Designing a minibinder for a GntR family regulator

The target is a GntR family transcriptional regulator from an Acidobacteriota bacterium: MIRHEHRRGPEMAEMFTLRPAGGPIWKQIEETIRRVISSRQLRAGDPVPSVRQLARTLSVTPNTVERAYQRLIAAGVLISRRGRGTFVAEIADAANSSGREQMLQEAAMRFAAMASAVGAPLDEAVNELEAAYRRLDDVSSAAQ

The starting binder has 93 residues: SFDVDEEAKEILEILKNSPKYKNQDALHVAAYMLMKANKKNGGKLTRLDKIALAMRLFPDEDFDPIDLALFMKKVKRYEEEDDDDFFGDDDDD

A model of the two together, with the target as the first chain:
Amino acid sequence: MIRHEHRRGPEMAEMFTLRPAGGPIWKQIEETIRRVISSRQLRAGDPVPSVRQLARTLSVTPNTVERAYQRLIAAGVLISRRGRGTFVAEIADAANSSGREQMLQEAAMRFAAMASAVGAPLDEAVNELEAAYRRLDDVSSAAQ
Amino acid sequence: SFDVDEEAKEILEILKNSPKYKNQDALHVAAYMLMKANKKNGGKLTRLDKIALAMRLFPDEDFDPIDLALFMKKVKRYEEEDDDDFFGDDDDD
Repeated sequence: MIRHEHRRGPEMAEMFTLRPAGGPIWKQIEETIRRVISSRQLRAGDPVPSVRQLARTLSVTPNTVERAYQRLIAAGVLISRRGRGTFVAEIADAANSSGREQMLQEAAMRFAAMASAVGAPLDEAVNELEAAYRRLDDVSSAAQ
Repeated sequence: SFDVDEEAKEILEILKNSPKYKNQDALHVAAYMLMKANKKNGGKLTRLDKIALAMRLFPDEDFDPIDLALFMKKVKRYEEEDDDDFFGDDDDD
């Protein structure tokens, strides 16, 4: 039997419409992948093209695609399986997350990334977060 | 002590005068150039020096904390390699 099956790598790559004036290319790649997943065109466990495959298809450097993929992996949207490729993360939490929870999760990832960059351990990072809450209270209650 | 502004100016001059990097992602090129600068300084750049350098190289872009974390990780990866011509193997041909 002849299969007329859409190959996910080439089909997903065809969903990209990169605009030179639409902002940094790596950001457009990231946003497109998020949209394709949120619209269920890709589902948990589905493979995505390799960095080099997508770079060739889009006529961009592999490093540009790598930047987008690394950010999606840091966000838990994609997962890299050594020797197996890159896949849509199998996160039940995406289906269970409220908008509020999703906003907090994204903010927490940005905070953790900065803490990691400066070499701060978790307990130091937590202390700084608590201090930030106190500063926000001081700003809103200041009458000077 | 390490002069972040002078080193940033040197890296920007190299990027401007080295067209082979113009089509590369800026984060990756900057991490590679920082690795080379650190090697020239005997490996003595502190984490704070590297962050300060990154902030001068990307003063007005979407260089958010995730980018900074990836940058610091990539710098460390380049520093752990024994081969000085990382881009040369892939990009100089």

The site is mostly helical. One part includes target Thr61, Asn63, Glu66, Arg67, Gln70 and Arg71, with Trp26 and Arg52 nearby. Another runs from target Met109 to Gly119 and includes Arg110 and several nonpolar residues. All structures here are predicted, and each verdict on binding is computed from their interfaces rather than measured. Swaps are always in the binder, and each design is built on and compared with the baseline, the best design so far.

The starting binder has no reliable placement on the target, so its contacts are unknown. What follows from Leu34Ala + Asp93Tyr, in its second helix and at its C-terminus?

The modelled interaction gets stronger, and this becomes the baseline. Neither new residue keeps a steady hold on the target, so contacts do not explain the gain.

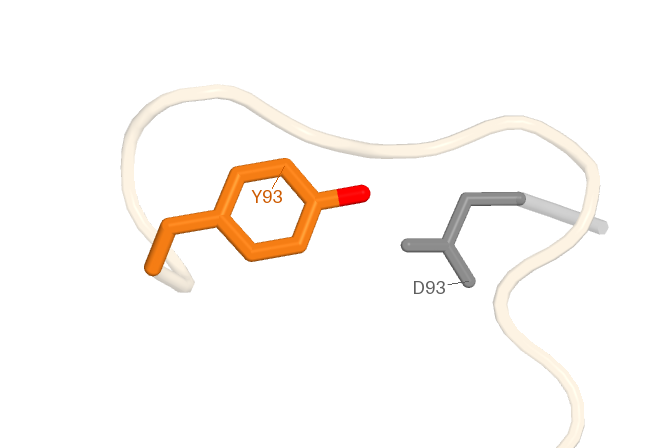
Asp93Tyr, with the old binder overlaid on the new pose and no target residue near enough to draw; close-ups show old side chains in gray, new ones in orange and target residues in blue. Throughout, dashed lines are the polar contacts of just the one model drawn; the discussion ignores those that don't recur across predictions.

Binder Arg47, in the third helix, hydrogen-bonds to the backbone of target Ser116 and Ala117 and rests against Val118 and Gly119. What does Arg47Met do?

Predicted affinity is about the same, and the baseline stays. Met47 touches only target Ala117. Among other shifts, binder Pro65 and Leu68 leave target Met114, while Pro65 reaches target Met109 and binder Met72 reaches target Ala113. This repacking may offset the lost hydrogen bonds.

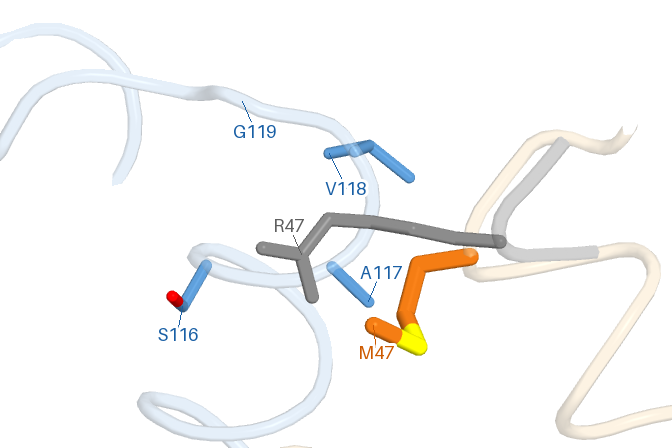
Arg47Met beside target Ser116, Ala117, Val118 and Gly119.

Asp25, in a binder loop, lies against target Asn63 and Arg67 and forms a salt bridge with the arginine. How does Asp25Glu fare?

It is predicted to bind far more weakly, with no dependable pose. The charge is unchanged, so geometry is the likely cause: an extra methylene may carry the carboxylate past its best position.

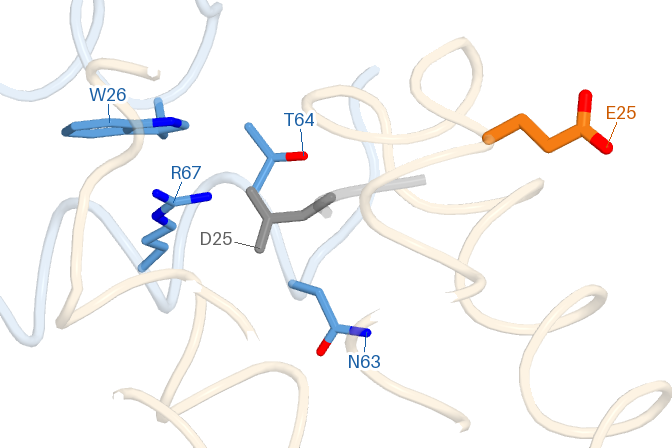
Asp25Glu overlaid on the baseline pose, with target Trp26, Asn63, Thr64 and Arg67.

In the binder's fourth helix, Asp67 pairs with target Arg67 and Arg71, and Ala69 touches target Ala113. What comes of Asp67Gln + Ala69Ile?

The pair is predicted to destabilize the complex greatly, leaving the binder's position uncertain. Glutamine cannot form salt bridges, and isoleucine, branched close to the backbone, may fit poorly here. Either could be responsible.

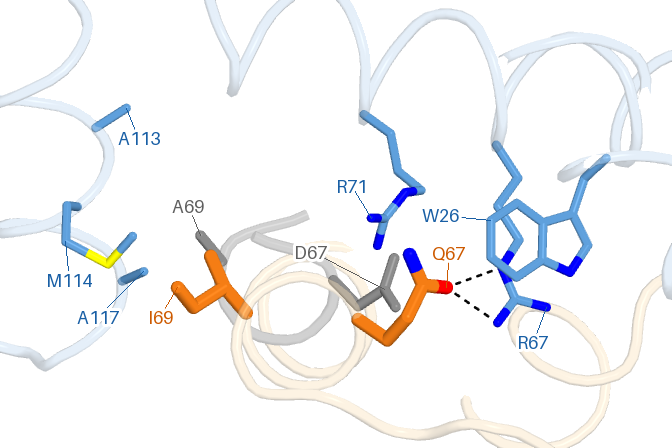
Asp67Gln + Ala69Ile among target Trp26, Arg67, Arg71, Ala113, Met114 and Ala117.

Binder Leu27, in the second helix, leans on target Arg67. Binder Ile66, in the fourth, meets target Arg71, and Asp90 in the binder's tail grazes target Arg52. What happens with Leu27Tyr + Ile66Glu + Asp90Glu?

The modelled interaction gets much weaker, and no clear pose emerges. An acid near an arginine might seem helpful, but Glu66 gives up the binder's nonpolar packing there, and Tyr27 may crowd its neighbours. Their effects cannot be separated.

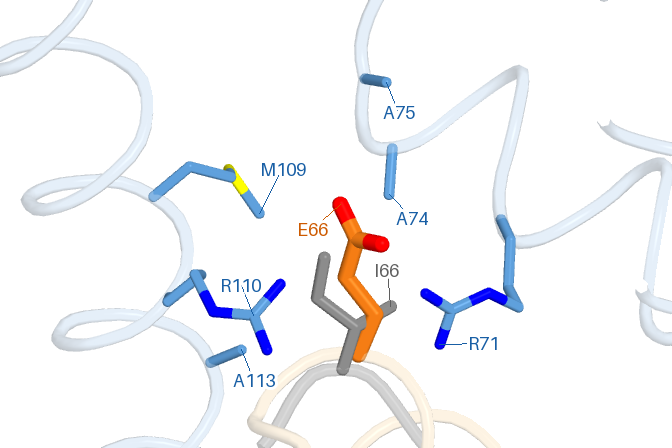
Ile66Glu overlaid on the baseline pose, with target Arg71, Ala74, Ala75, Met109, Arg110 and Ala113.

What about Leu27Tyr + Arg47Thr + Asp90Glu, which keeps binder Ile66 but replaces the arginine that grips the target backbone at Ser116 and Ala117?

This is expected to reduce affinity sharply, again without a reliable pose. Since methionine is tolerated at binder position 47, suspicion falls on the swaps shared with the previous design, particularly Leu27Tyr. Threonine, short and less suited to a helix, could also contribute.

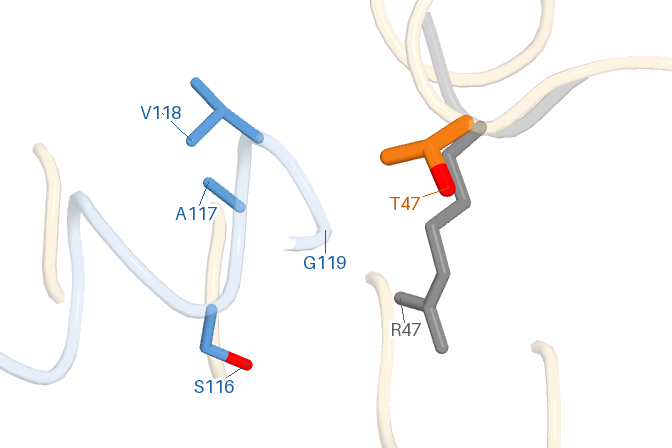
Arg47Thr beside target Ser116, Ala117, Val118 and Gly119.

Leu70, in the binder's fourth helix, sits against target Gln70 and Arg71. What is the effect of Leu70Gln?

This single swap is predicted to destabilize the complex severely, and the pose becomes uncertain. Although both target residues are polar, their side chains have hydrocarbon stems, which leucine probably covers better than an amide can.

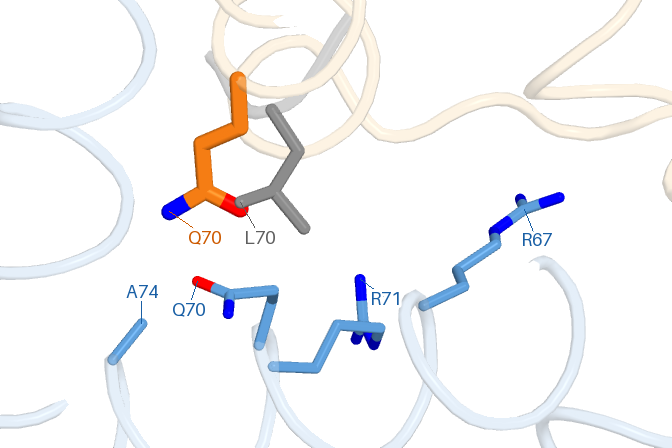
Leu70Gln overlaid on the baseline pose, with target Arg67, Gln70, Arg71 and Ala74.

Binder Gln24, in a loop, touches target Thr61. In the binder's third helix, Leu48 brushes target Val118 and Ile51 rests on target Ala117. How does Gln24Thr + Leu48Ile + Ile51Thr turn out?

The design is predicted to bind much more weakly and cannot be placed with confidence. Thr51 brings a hydroxyl toward a nonpolar patch and Thr24 has less reach, both plausible costs, though neither is tested alone.

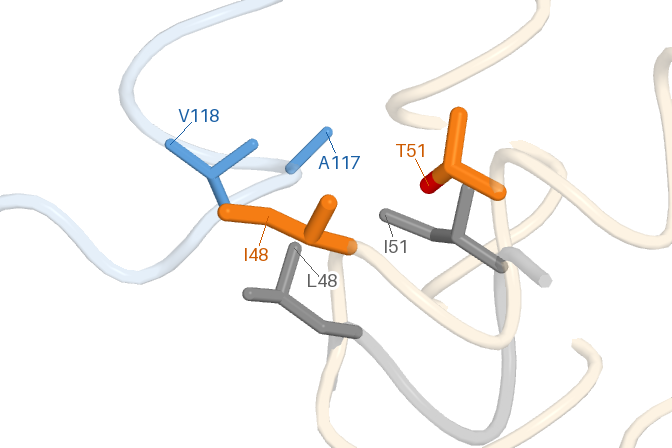
Leu48Ile + Ile51Thr next to target Ala117 and Val118.

Pro65 begins the binder's fourth helix and nestles against target Arg110 and Met114. What if it changes along with the binder residues touching target Arg67 and Ala113, in Leu27Lys + Pro65Ile + Ala69Met?

The modelled interaction gets far weaker, with no trustworthy pose. Lys27 puts a positive charge beside target Arg67, and losing proline may loosen the start of the helix. The part played by Met69 is unknown.

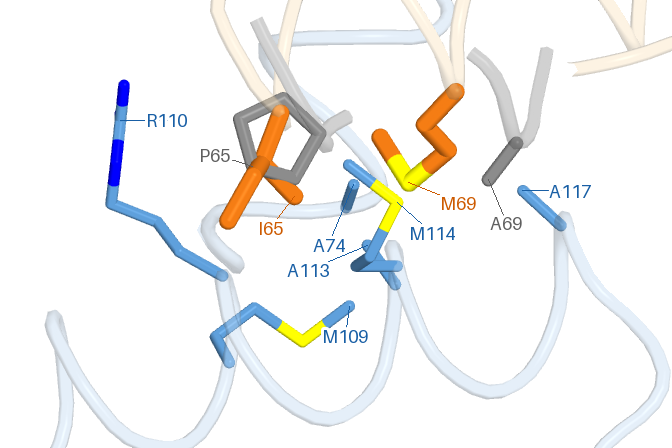
Pro65Ile + Ala69Met overlaid on the baseline pose, with target Ala74, Met109, Arg110, Ala113, Met114 and Ala117.

Binder Ala26, opening the second helix, just reaches target Arg67. In the binder's fourth helix, Lys73 has no lasting target contact and Lys74 forms a salt bridge with target Glu66. What does Ala26Leu + Lys73Leu + Lys74Ser bring?

A large drop in affinity is expected, and the pose is no longer dependable. Leu26 may crowd the area around target Arg67, or the other swaps may unsettle the fourth helix. The salt bridge goes too, but this design cannot show whether that matters.

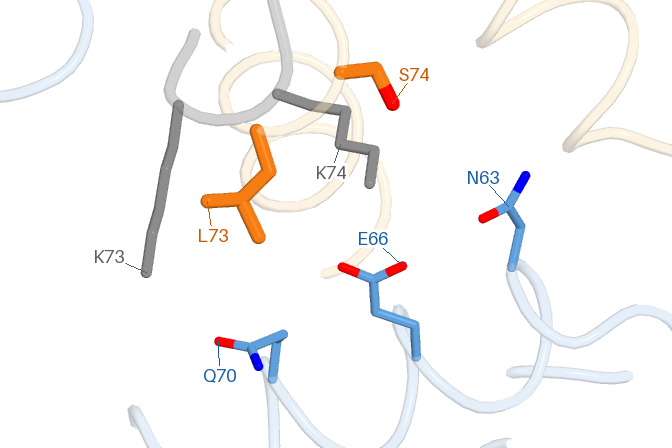
Lys73Leu + Lys74Ser overlaid on the baseline pose, with target Asn63, Glu66 and Gln70.

Asp64, in the loop before the binder's fourth helix, pairs with target Arg71 and Arg110, while binder Leu70 covers target Gln70 and Arg71. How does the complex respond to Asp64Trp + Leu70Tyr?

The swaps are predicted to destabilize it greatly, and no convincing pose remains. Tryptophan removes the charge linking the two parts of the site, and tyrosine may not fit leucine's space. Either or both could account for the loss.

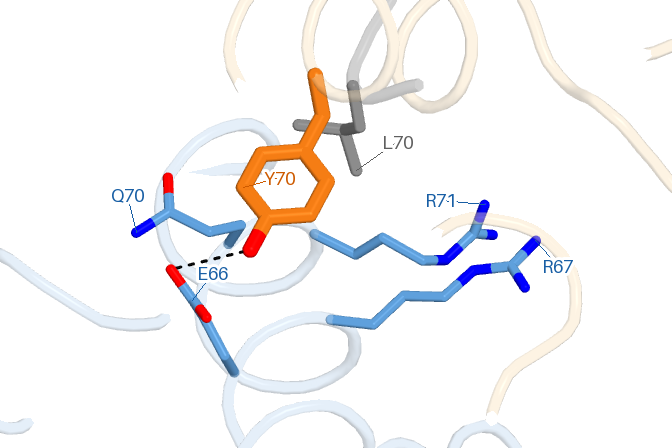
Leu70Tyr near target Glu66, Arg67, Gln70 and Arg71.

Binder Ala69 offers only a methyl group to target Ala113. What does Ala69Tyr do?

This design is predicted to bind far more tightly and becomes the baseline. Tyr69 keeps the contact with target Ala113 and extends to Ser116. Its flat ring probably covers helix surface that these small target residues leave exposed. Isoleucine and methionine were tried here only alongside other swaps, so those designs do not show that the position needs to be small.

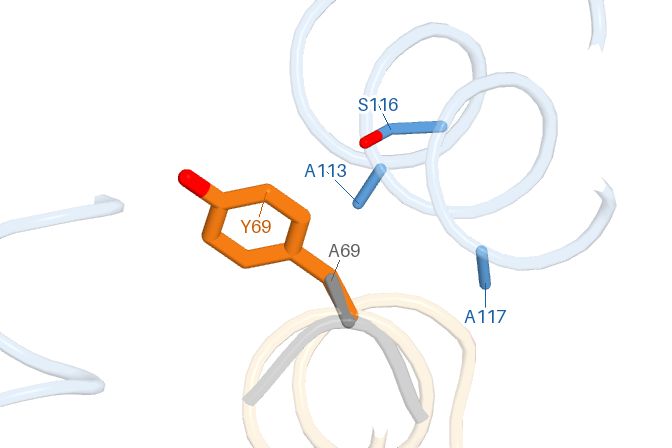
Ala69Tyr against target Ala113, Ser116 and Ala117.

Binder Ala26 and Asp90 lightly touch target Arg67 and Arg52, respectively, and binder Lys74 pairs with target Glu66. What results from Ala26Pro + Lys74Ile + Asp90Gln?

The combination is expected to enhance affinity and is carried forward as the baseline. Pro26 still only grazes target Arg67, and Ile74 and Gln90 make no steady contact. However, target Glu66 gains a hydrogen bond and packing from binder His28 and a salt bridge from binder Arg77, so Lys74 appears replaceable. Proline may also steady the start of its helix, though no single swap can take the credit.

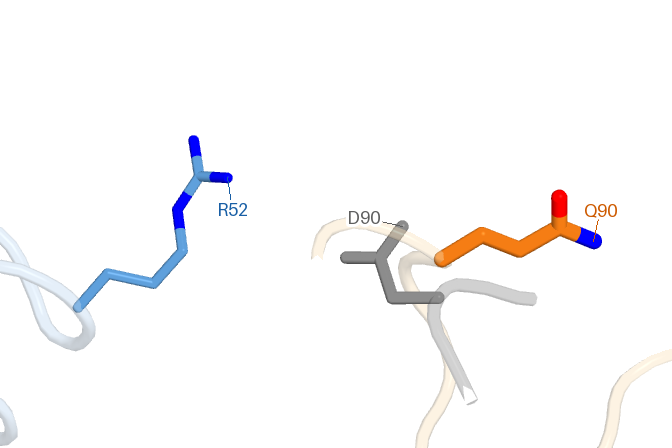
Asp90Gln near target Arg52.

His28, in the binder's second helix, lies against target Asn63, Glu66 and Arg67 and hydrogen-bonds to Glu66. Binder Arg47 still holds the target backbone, and binder Pro65 meets target Arg110 and Met114. What happens with His28Glu + Arg47Ser + Pro65Asp?

The modelled interaction gets much weaker, and the pose shifts. Glu28 hydrogen-bonds to target Thr61 and Asn63 instead, perhaps repelled by Glu66. Ser47 loses hold of the target, and Asp65 keeps proline's partners but puts a charge beside nonpolar Met114. Binder Glu61 also loses its salt bridge to target Arg67, and new contacts along the fourth helix apparently fail to compensate.

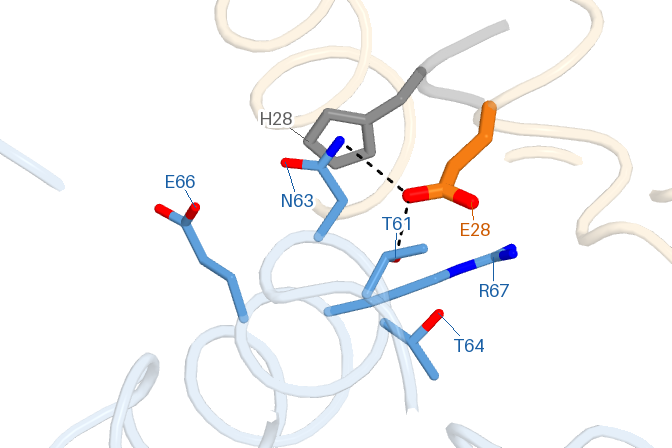
His28Glu among target Thr61, Asn63, Thr64, Glu66 and Arg67.

Binder Ile51 rests on target Ala117. How does its isomer compare, in Ile51Leu?

Predicted binding is essentially unchanged, so the baseline stands. Leu51 touches target Val118 instead, seemingly trading one nonpolar contact for an equivalent one.

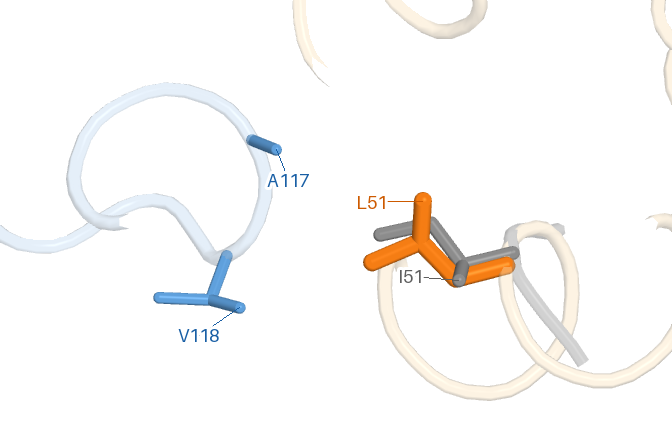
Ile51Leu next to target Ala117 and Val118.

Binder Tyr69 covers target Ala113 and Ser116, while binder Met55, in the third helix, and the terminal Tyr93 have no steady target partners. What is the outcome of Met55Gln + Tyr69Ala + Tyr93Asp?

The design is predicted to bind more weakly and is not kept. Ala69 retains only target Ala113, binder Leu70 moves from target Arg71 to Arg67, and Gln55 and Asp93 form no lasting contacts. Losing the ring at binder position 69 is the likeliest cause, given its earlier effect alone, though the other swaps may contribute.

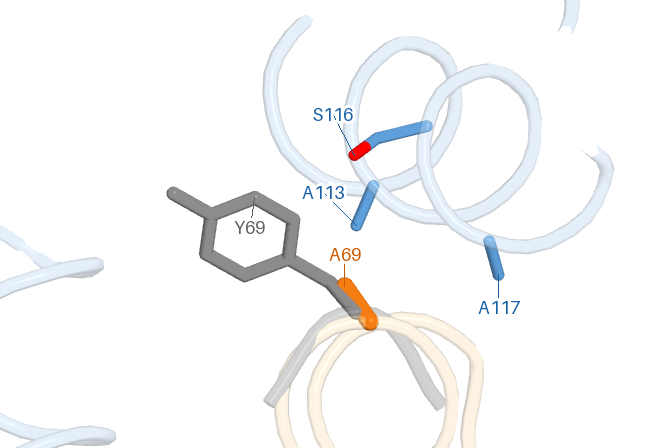
Tyr69Ala beside target Ala113, Ser116 and Ala117.

The best design overall carries Ala26Pro + Leu34Ala + Ala69Tyr + Lys74Ile + Asp90Gln + Asp93Tyr. It has a confidently modelled interface and is predicted to bind far more tightly than the starting binder.

Its sequence is: SFDVDEEAKEILEILKNSPKYKNQDPLHVAAYMAMKANKKNGGKLTRLDKIALAMRLFPDEDFDPIDLYLFMKIVKRYEEEDDDDFFGDQDDY

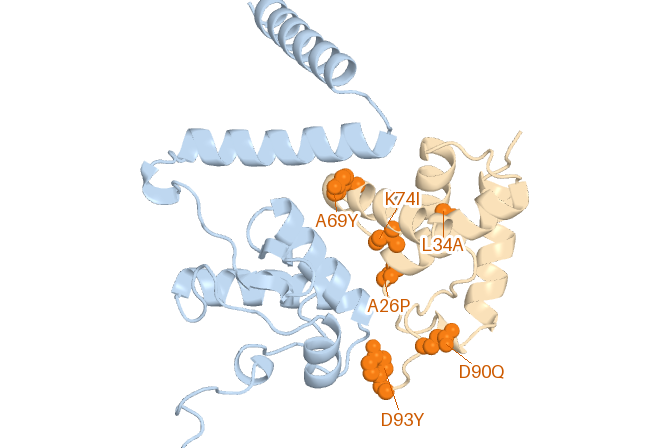
The whole final complex, with the target in pale blue, the binder in pale orange and side chains that differ from the start as orange spheres.

For this target, the predictions favor acids facing its arginines, with nonpolar packing alongside. Binder Asp25, Glu61, Asp64 and Asp67 pair with the cluster of target Arg67, Arg71 and Arg110, and binder His28 and Arg77 engage target Glu66. Binder Leu27, Pro65, Ile66 and Leu70 pack around those arginines, while binder position 51 takes isoleucine or leucine against target Ala117 or Val118. Arginine and methionine do about equally well at binder position 47.

Single swaps give the firmest guidance: the predictions favor tyrosine at binder position 69 over target Ala113 and Ser116, the short aspartate at 25, and leucine over glutamine at 70. Less certainly, since the evidence comes from combined swaps, they argue against removing the binder's acids at 64 and 67, replacing its Leu27 or Pro65, or placing an acid at its position 28 or 66.